# Editing a minibinder against a DUF302 protein

The target was a DUF302 domain-containing protein from Betaproteobacteria.

Target sequence: MIFSVESDKSFYEASVDLGEVLLRLGFVVLQVDDQGESLRNRGLACDEELKVFAVASPRLTEGLLAIEMRLGLALPWRLSVFTEEGVTRLGFLRPSIVLPALSPRAATLPLAEEFEARLRQAVEEAR

Starting binder sequence: MSKKERDDKIYKDQLKFFEHFGKINDKLYQEQLKKGASEEIKEAFEERGAFYARESAELREKLK

Co-folded model of the target and the binder:
């Protein structure tokens, strides 16, 4: 269901680098949500780090919605930079698994795979 | 920590990213202009740049 990679970078360095690569690959980063810091600022427990990147690809969105509008329920796509036991990771839910579950139409899978390949390239280049 | 202090901390982090994204977008846009990019590609970079300029301006207003 997921694709993730480990990184030797710090959490913050990986977060900045992921954002830069996403832009280079043609994504619009709509939001960068520091959920770990948000919890800590409210006095809630979170000993690890989590940033969530909401992304759009207008061309891919156009293609997906032309297949079926309900594919929009999975948009915007999100990637996360997070830590587990202090180790930085970057990852996302795989469009090639999620999107065909919402629409079994034959055109869905190839477009989902194109989307996934670009997301995979983003995390691999930022690692 | 007050509500305003919590909110400002979040807005400052977002502003750092969006200001940086605007700068990266401008650099990539100039590279595309040198390559003779199509009007469609140029428009996409212009739209993305405008998005980050607007979002950054909104965040700056929230921090006042």

All structures and changes in binding were computed, and none was confirmed by measurement.

## Round 1

R6Y+Q14H+F18Y altered the first helix of the starting design, the initial reference. Binder R6 had rested against target N41 and R42, Q14 had grazed target Q31, V32 and D33, and F18 had lain on target L30. Predicted binding was greatly weakened. The variant could not be placed reliably, so no contacts explained the loss.

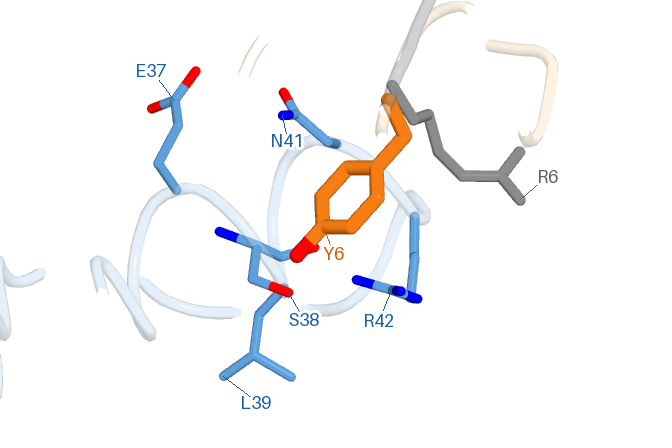
R6Y overlaid on the earlier pose near target N41 and R42, with the old side chain gray, the new one orange and target residues blue. Here and below, any dashes link polar atoms that lie close in one sampled model; the text counts only contacts that most of the models share.

## Round 2

In I10M+F17R+F18N, binder I10 had brushed target S38 and N41, F17 had sat among target Y12, S15, V16, V32, K51 and F53, and F18 had covered target L30. The modelled variant seemed to bind far less strongly than the reference. Its position was uncertain, but arginine near target K51 or lost cover over L30 may have contributed.

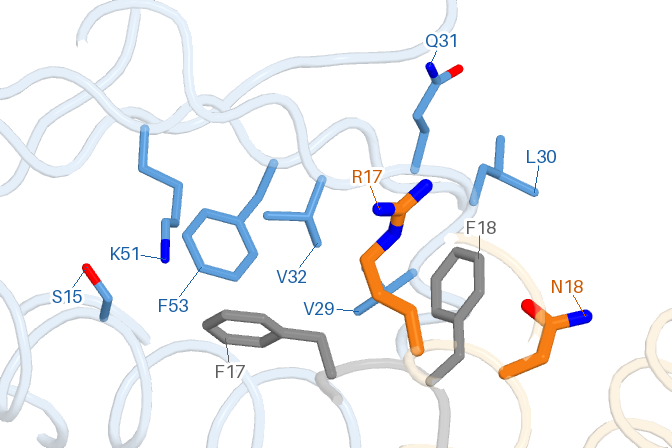
F17R+F18N beside target L30, V32, K51 and F53.

## Round 3

F51Y+Y52H changed the second helix, where binder F51 had contacted target V28 and L30, and Y52 had hydrogen-bonded to the backbone of target V29. In the computed evaluation, the pair hurt binding badly. No dependable complex emerged. A hydroxyl may have suited the nonpolar patch poorly, or the shorter histidine may have missed the backbone.

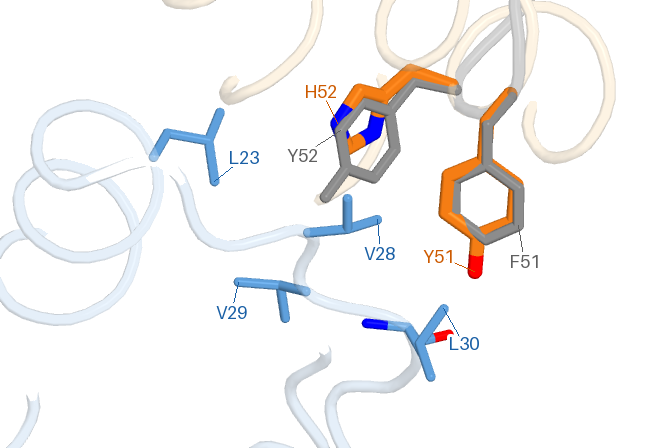
F51Y+Y52H overlaid on the earlier pose near target V28, V29 and L30.

## Round 4

F17M+F21W replaced binder F17, beside target V16 and F53, and F21, which had nestled against target G19, L23, V29 and V32. Binding was expected to fall far below that of the reference. The arrangement was unresolved. Tryptophan was possibly too bulky for the space between the target's helix and strand, although its effect was not isolated.

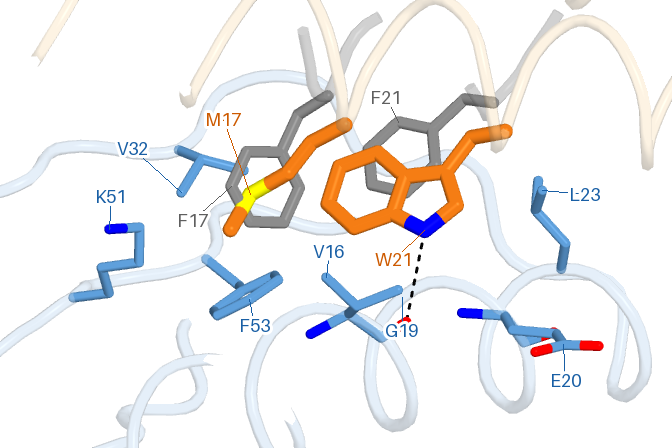
F17M+F21W among target V16, G19, L23 and V32.

## Round 5

K9M+F21Y changed the same F21 together with binder K9, which had formed a salt bridge with target E37 and a hydrogen bond with N41. With both edits present, predicted affinity was much lower. No trustworthy geometry was obtained, but burial of a hydroxyl and loss of the charge pair were both plausible costs.

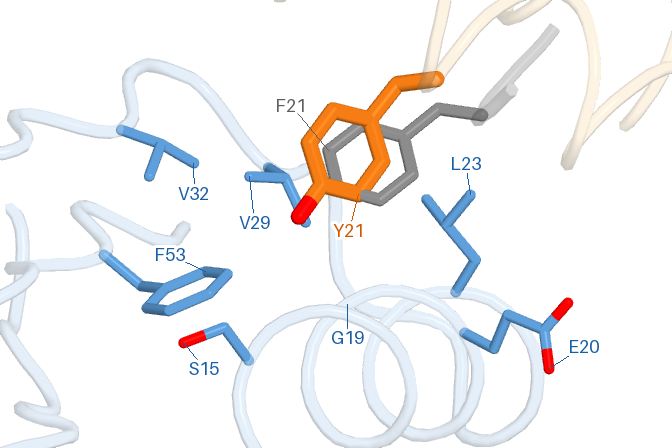
F21Y near target G19, L23, V29 and V32.

## Round 6

Q14M+F21D replaced binder Q14, at the edge of target Q31 to D33, and F21 in its nonpolar hollow. Interaction with the target was predicted to be strongly disfavoured. The binder found no convincing placement. A carboxylate is costly to bury among leucine and valine, and the failure of all three variants suggested that this site preferred phenylalanine, though each carried another edit.

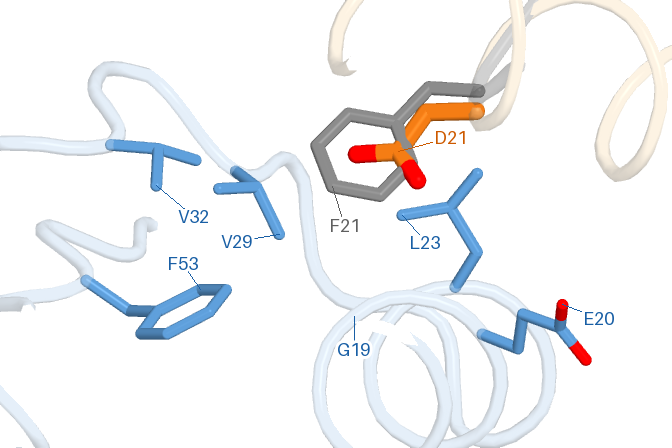
F21D overlaid on the earlier pose near target G19, E20, L23 and V29.

## Round 7

R6D+R48L+Y52M changed binder R6, beside target N41 and R42, and two backbone-binding residues. Binder R48 had hydrogen-bonded to the main chain of target L23 and F27 while lying against L23 and V28, and Y52 had bonded to that of target V29. Computed binding weakened sharply. The new contacts were uncertain, but neither leucine nor methionine has a side-chain donor, so lost backbone bonds were a likely cause.

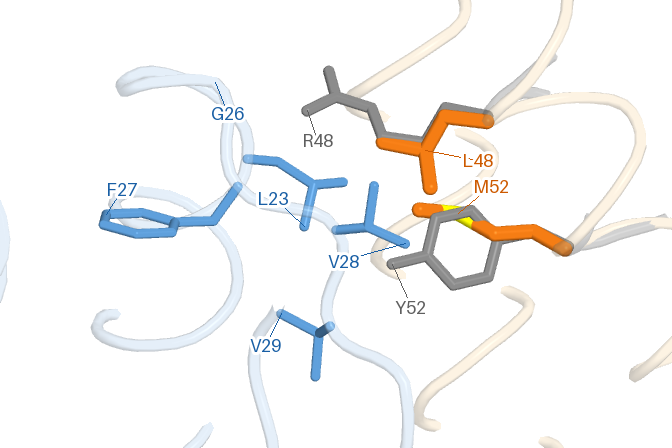
R48L+Y52M overlaid on the earlier pose near target L23, F27 and V29.

## Round 8

R48W+F51N exchanged the binder arginine that had gripped the target backbone and the phenylalanine that had covered target V28 and L30. In the model, the variant appeared to bind much less strongly than the reference. It had no well-defined binding mode. Tryptophan probably could not reproduce arginine's hydrogen bonds, and asparagine offered little nonpolar surface.

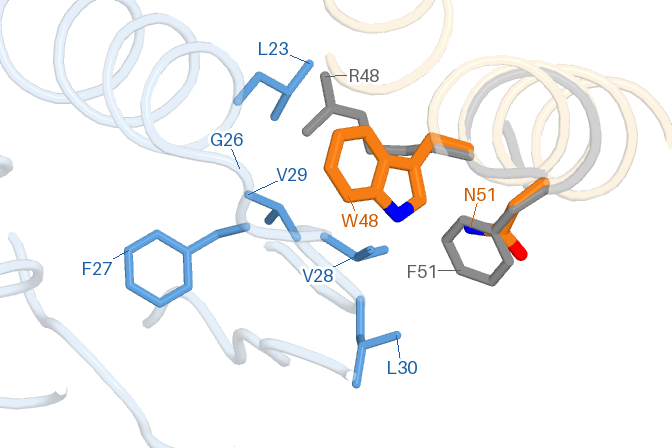
R48W+F51N overlaid on the earlier pose near target L23, F27, V28 and L30.

## Round 9

F17D+H20R replaced binder F17, in its broad patch around target V32 and K51, and H20, which had touched and hydrogen-bonded to target E20. The pair helped predicted binding, and the variant became the reference.

Binder D17 retained contact only with target V32, and R20 skimmed target V16. Elsewhere, binder Y52 gained contact with target L23, while D13 lost its salt bridge to target K51 and traded proximity to target D34 for proximity to E37. These contacts did not readily explain the gain. The new charges may have complemented target K51 and E20 at a distance, but neither formed a salt bridge. Despite its extensive packing, the ring at position 17 was dispensable in this pairing.

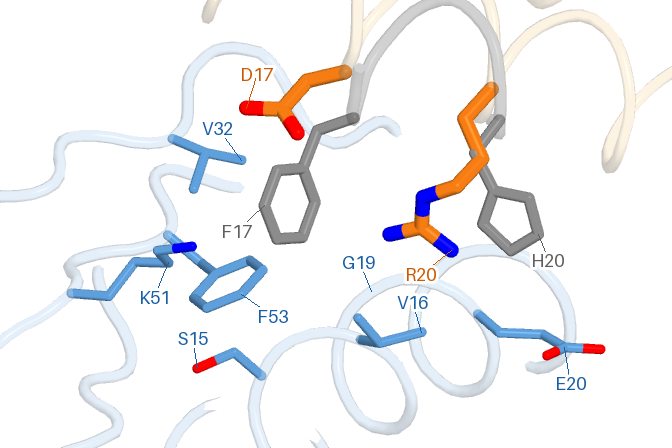
F17D+H20R near target V16, E20, V32 and K51.

## Round 10

K9H+F18Y was made in the new reference, where binder K9 had lain against target N41 and paired with E37, and F18 had rested on target L30. Binding was expected to stay about level, and the reference was retained. Binder Y18 kept the packing and added a hydrogen bond to the backbone of target L30, whereas H9 scarcely reached target E37 and N41. The gain at one site may have offset the loss at the other.

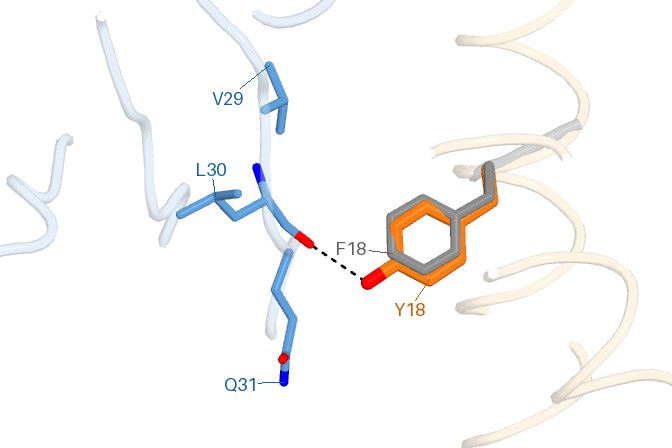
F18Y beside target V29, L30 and Q31.

## Round 11

K9H+Q14H+F18Y repeated those edits and also changed binder Q14, which had only grazed target Q31. With all three in the sequence, predicted affinity was higher, and this variant became the reference.

Binder H14 lay against target Q31 and hydrogen-bonded to the backbone of V32, while Y18 again bonded to that of target L30. Binder H9 now touched and hydrogen-bonded to target E37, and R20 settled against target V16. Only Q14H separated this variant from the previous one, so it accounted for the gain in this background. Its ring probably helped by combining packing with another bond along the target strand.

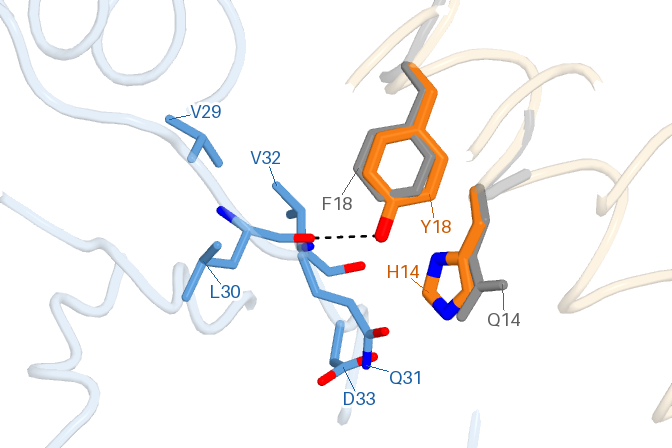
Q14H+F18Y along target L30, Q31 and V32.

## Round 12

R6Y+H14A+R20M replaced binder R6 beside target N41 and R42, H14 on target Q31 and V32, and R20 on target V16. The modelled interaction was heavily disfavoured. Binder Y6 hydrogen-bonded to target R42, but A14 and M20 made no lasting contacts. Binder H9 also lost its packing on target E37, and E40 its salt bridge to target R59. Relieving the repulsion between two arginines apparently could not repay these losses.

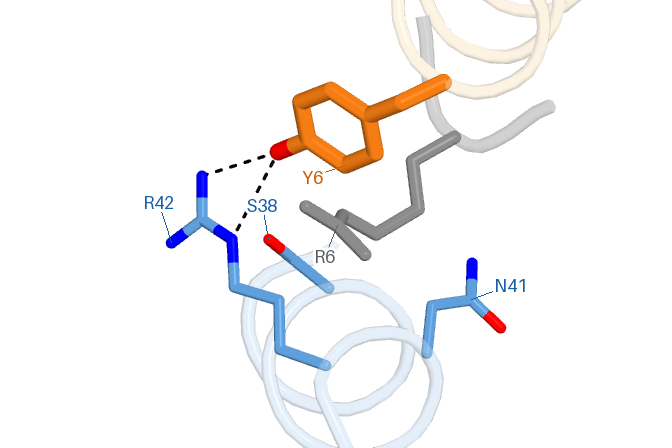
R6Y beside target S38, N41 and R42.

## Round 13

L28V+F51W changed binder L28, which had leaned on target L23 and R24, and F51, over target V28 and L30. Predicted binding was much weaker than for the reference. No reliable structure resulted. Both sites remained hydrophobic, which suggested that shape mattered: valine may have been too short, or tryptophan too large.

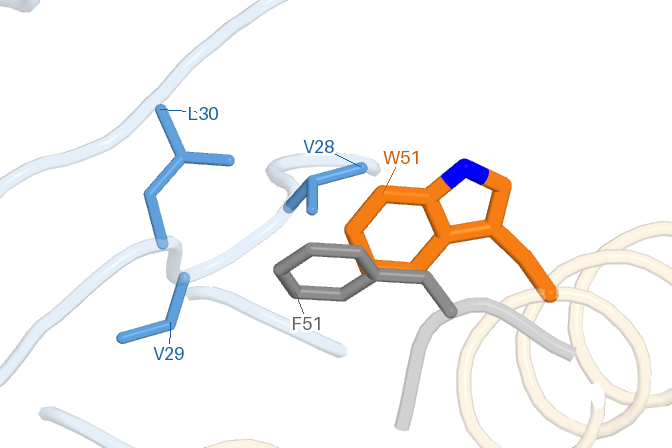
F51W beside target V28, V29 and L30.

## Round 14

H9Q+H14L replaced the binder histidines that had hydrogen-bonded to target E37 and the V32 backbone. By computation, the variant seemed to bind far less strongly than the reference. Binder Q9 made no persistent contact, L14 only brushed target Q31 and V32, and Y52 lost its packing on target V29. Losing both hydrogen bonds probably loosened the interface.

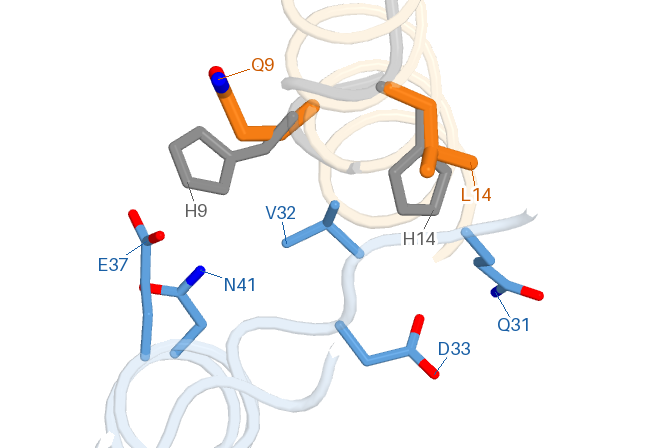
H9Q+H14L near target Q31, V32, E37 and N41.

## Round 15

R48F+Y52G changed the binder residues that had bonded to the backbone of target L23, F27 and V29 and packed around L23. The pair severely hurt computed binding. The complex was poorly defined. As in earlier variants at these positions, loss of the backbone bonds was a likely cause, and glycine may also have destabilised the helix.

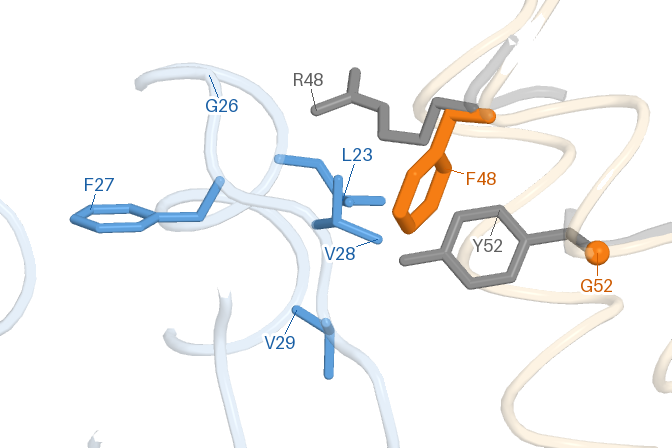
R48F+Y52G overlaid on the earlier pose near target L23, F27 and V29.

## Round 16

In D17K+R20F+E40M, binder D17 had lightly touched target V32, R20 had rested on target V16, and E40 had formed a salt bridge with target R59. Binding was expected to decrease steeply relative to the reference. The binder could not be positioned with confidence. Lysine may have repelled target K51, as arginine may have in round 2, and methionine could not keep the salt bridge.

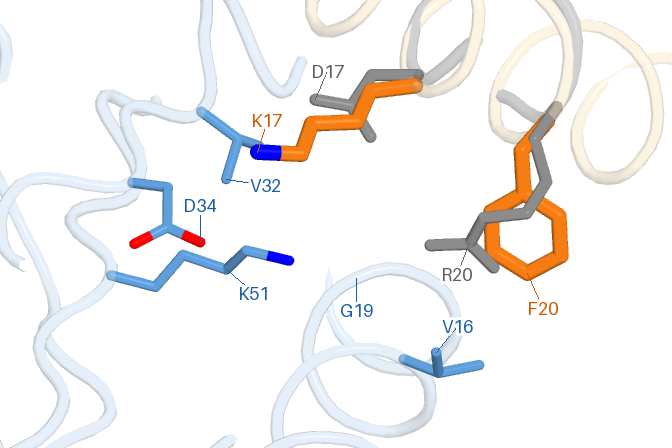
D17K+R20F overlaid on the earlier pose near target V16, V32 and K51.

## The resulting design and the target's preferences

The best design came from round 11. It carried K9H+Q14H+F17D+F18Y+H20R and was predicted to bind far better than the starting design, with a confidently modelled interface.

Final binder sequence: MSKKERDDHIYKDHLKDYERFGKINDKLYQEQLKKGASEEIKEAFEERGAFYARESAELREKLK

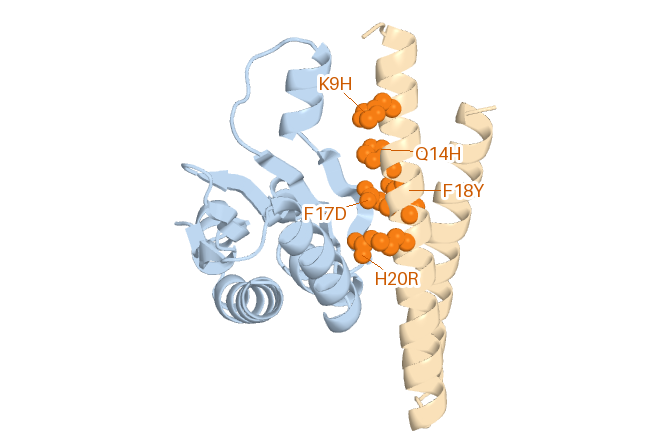
The whole final complex, with the target pale blue, the binder pale orange and side chains that differ from the start as orange spheres.

The predictions favoured side chains that both packed against the target and hydrogen-bonded to its backbone: binder H14 at target V32, Y18 at L30, Y52 at V29, and R48 at L23 and F27. Alongside these, nonpolar binder F21, I24, L28 and F51 covered the surface around target L23 and V28 to V32. At the margins, the favoured design placed binder H9 against target E37 and binder E40 against target R59, and combined D17 with R20.

The predictions argued against larger or more polar residues at binder positions 21 and 51, a shorter one at 28, a positive charge at 17, aliphatic residues at 14, and replacement of R6, R48 or Y52. Each of these cautions rested on combined edits, so the cost of any single one remained an inference.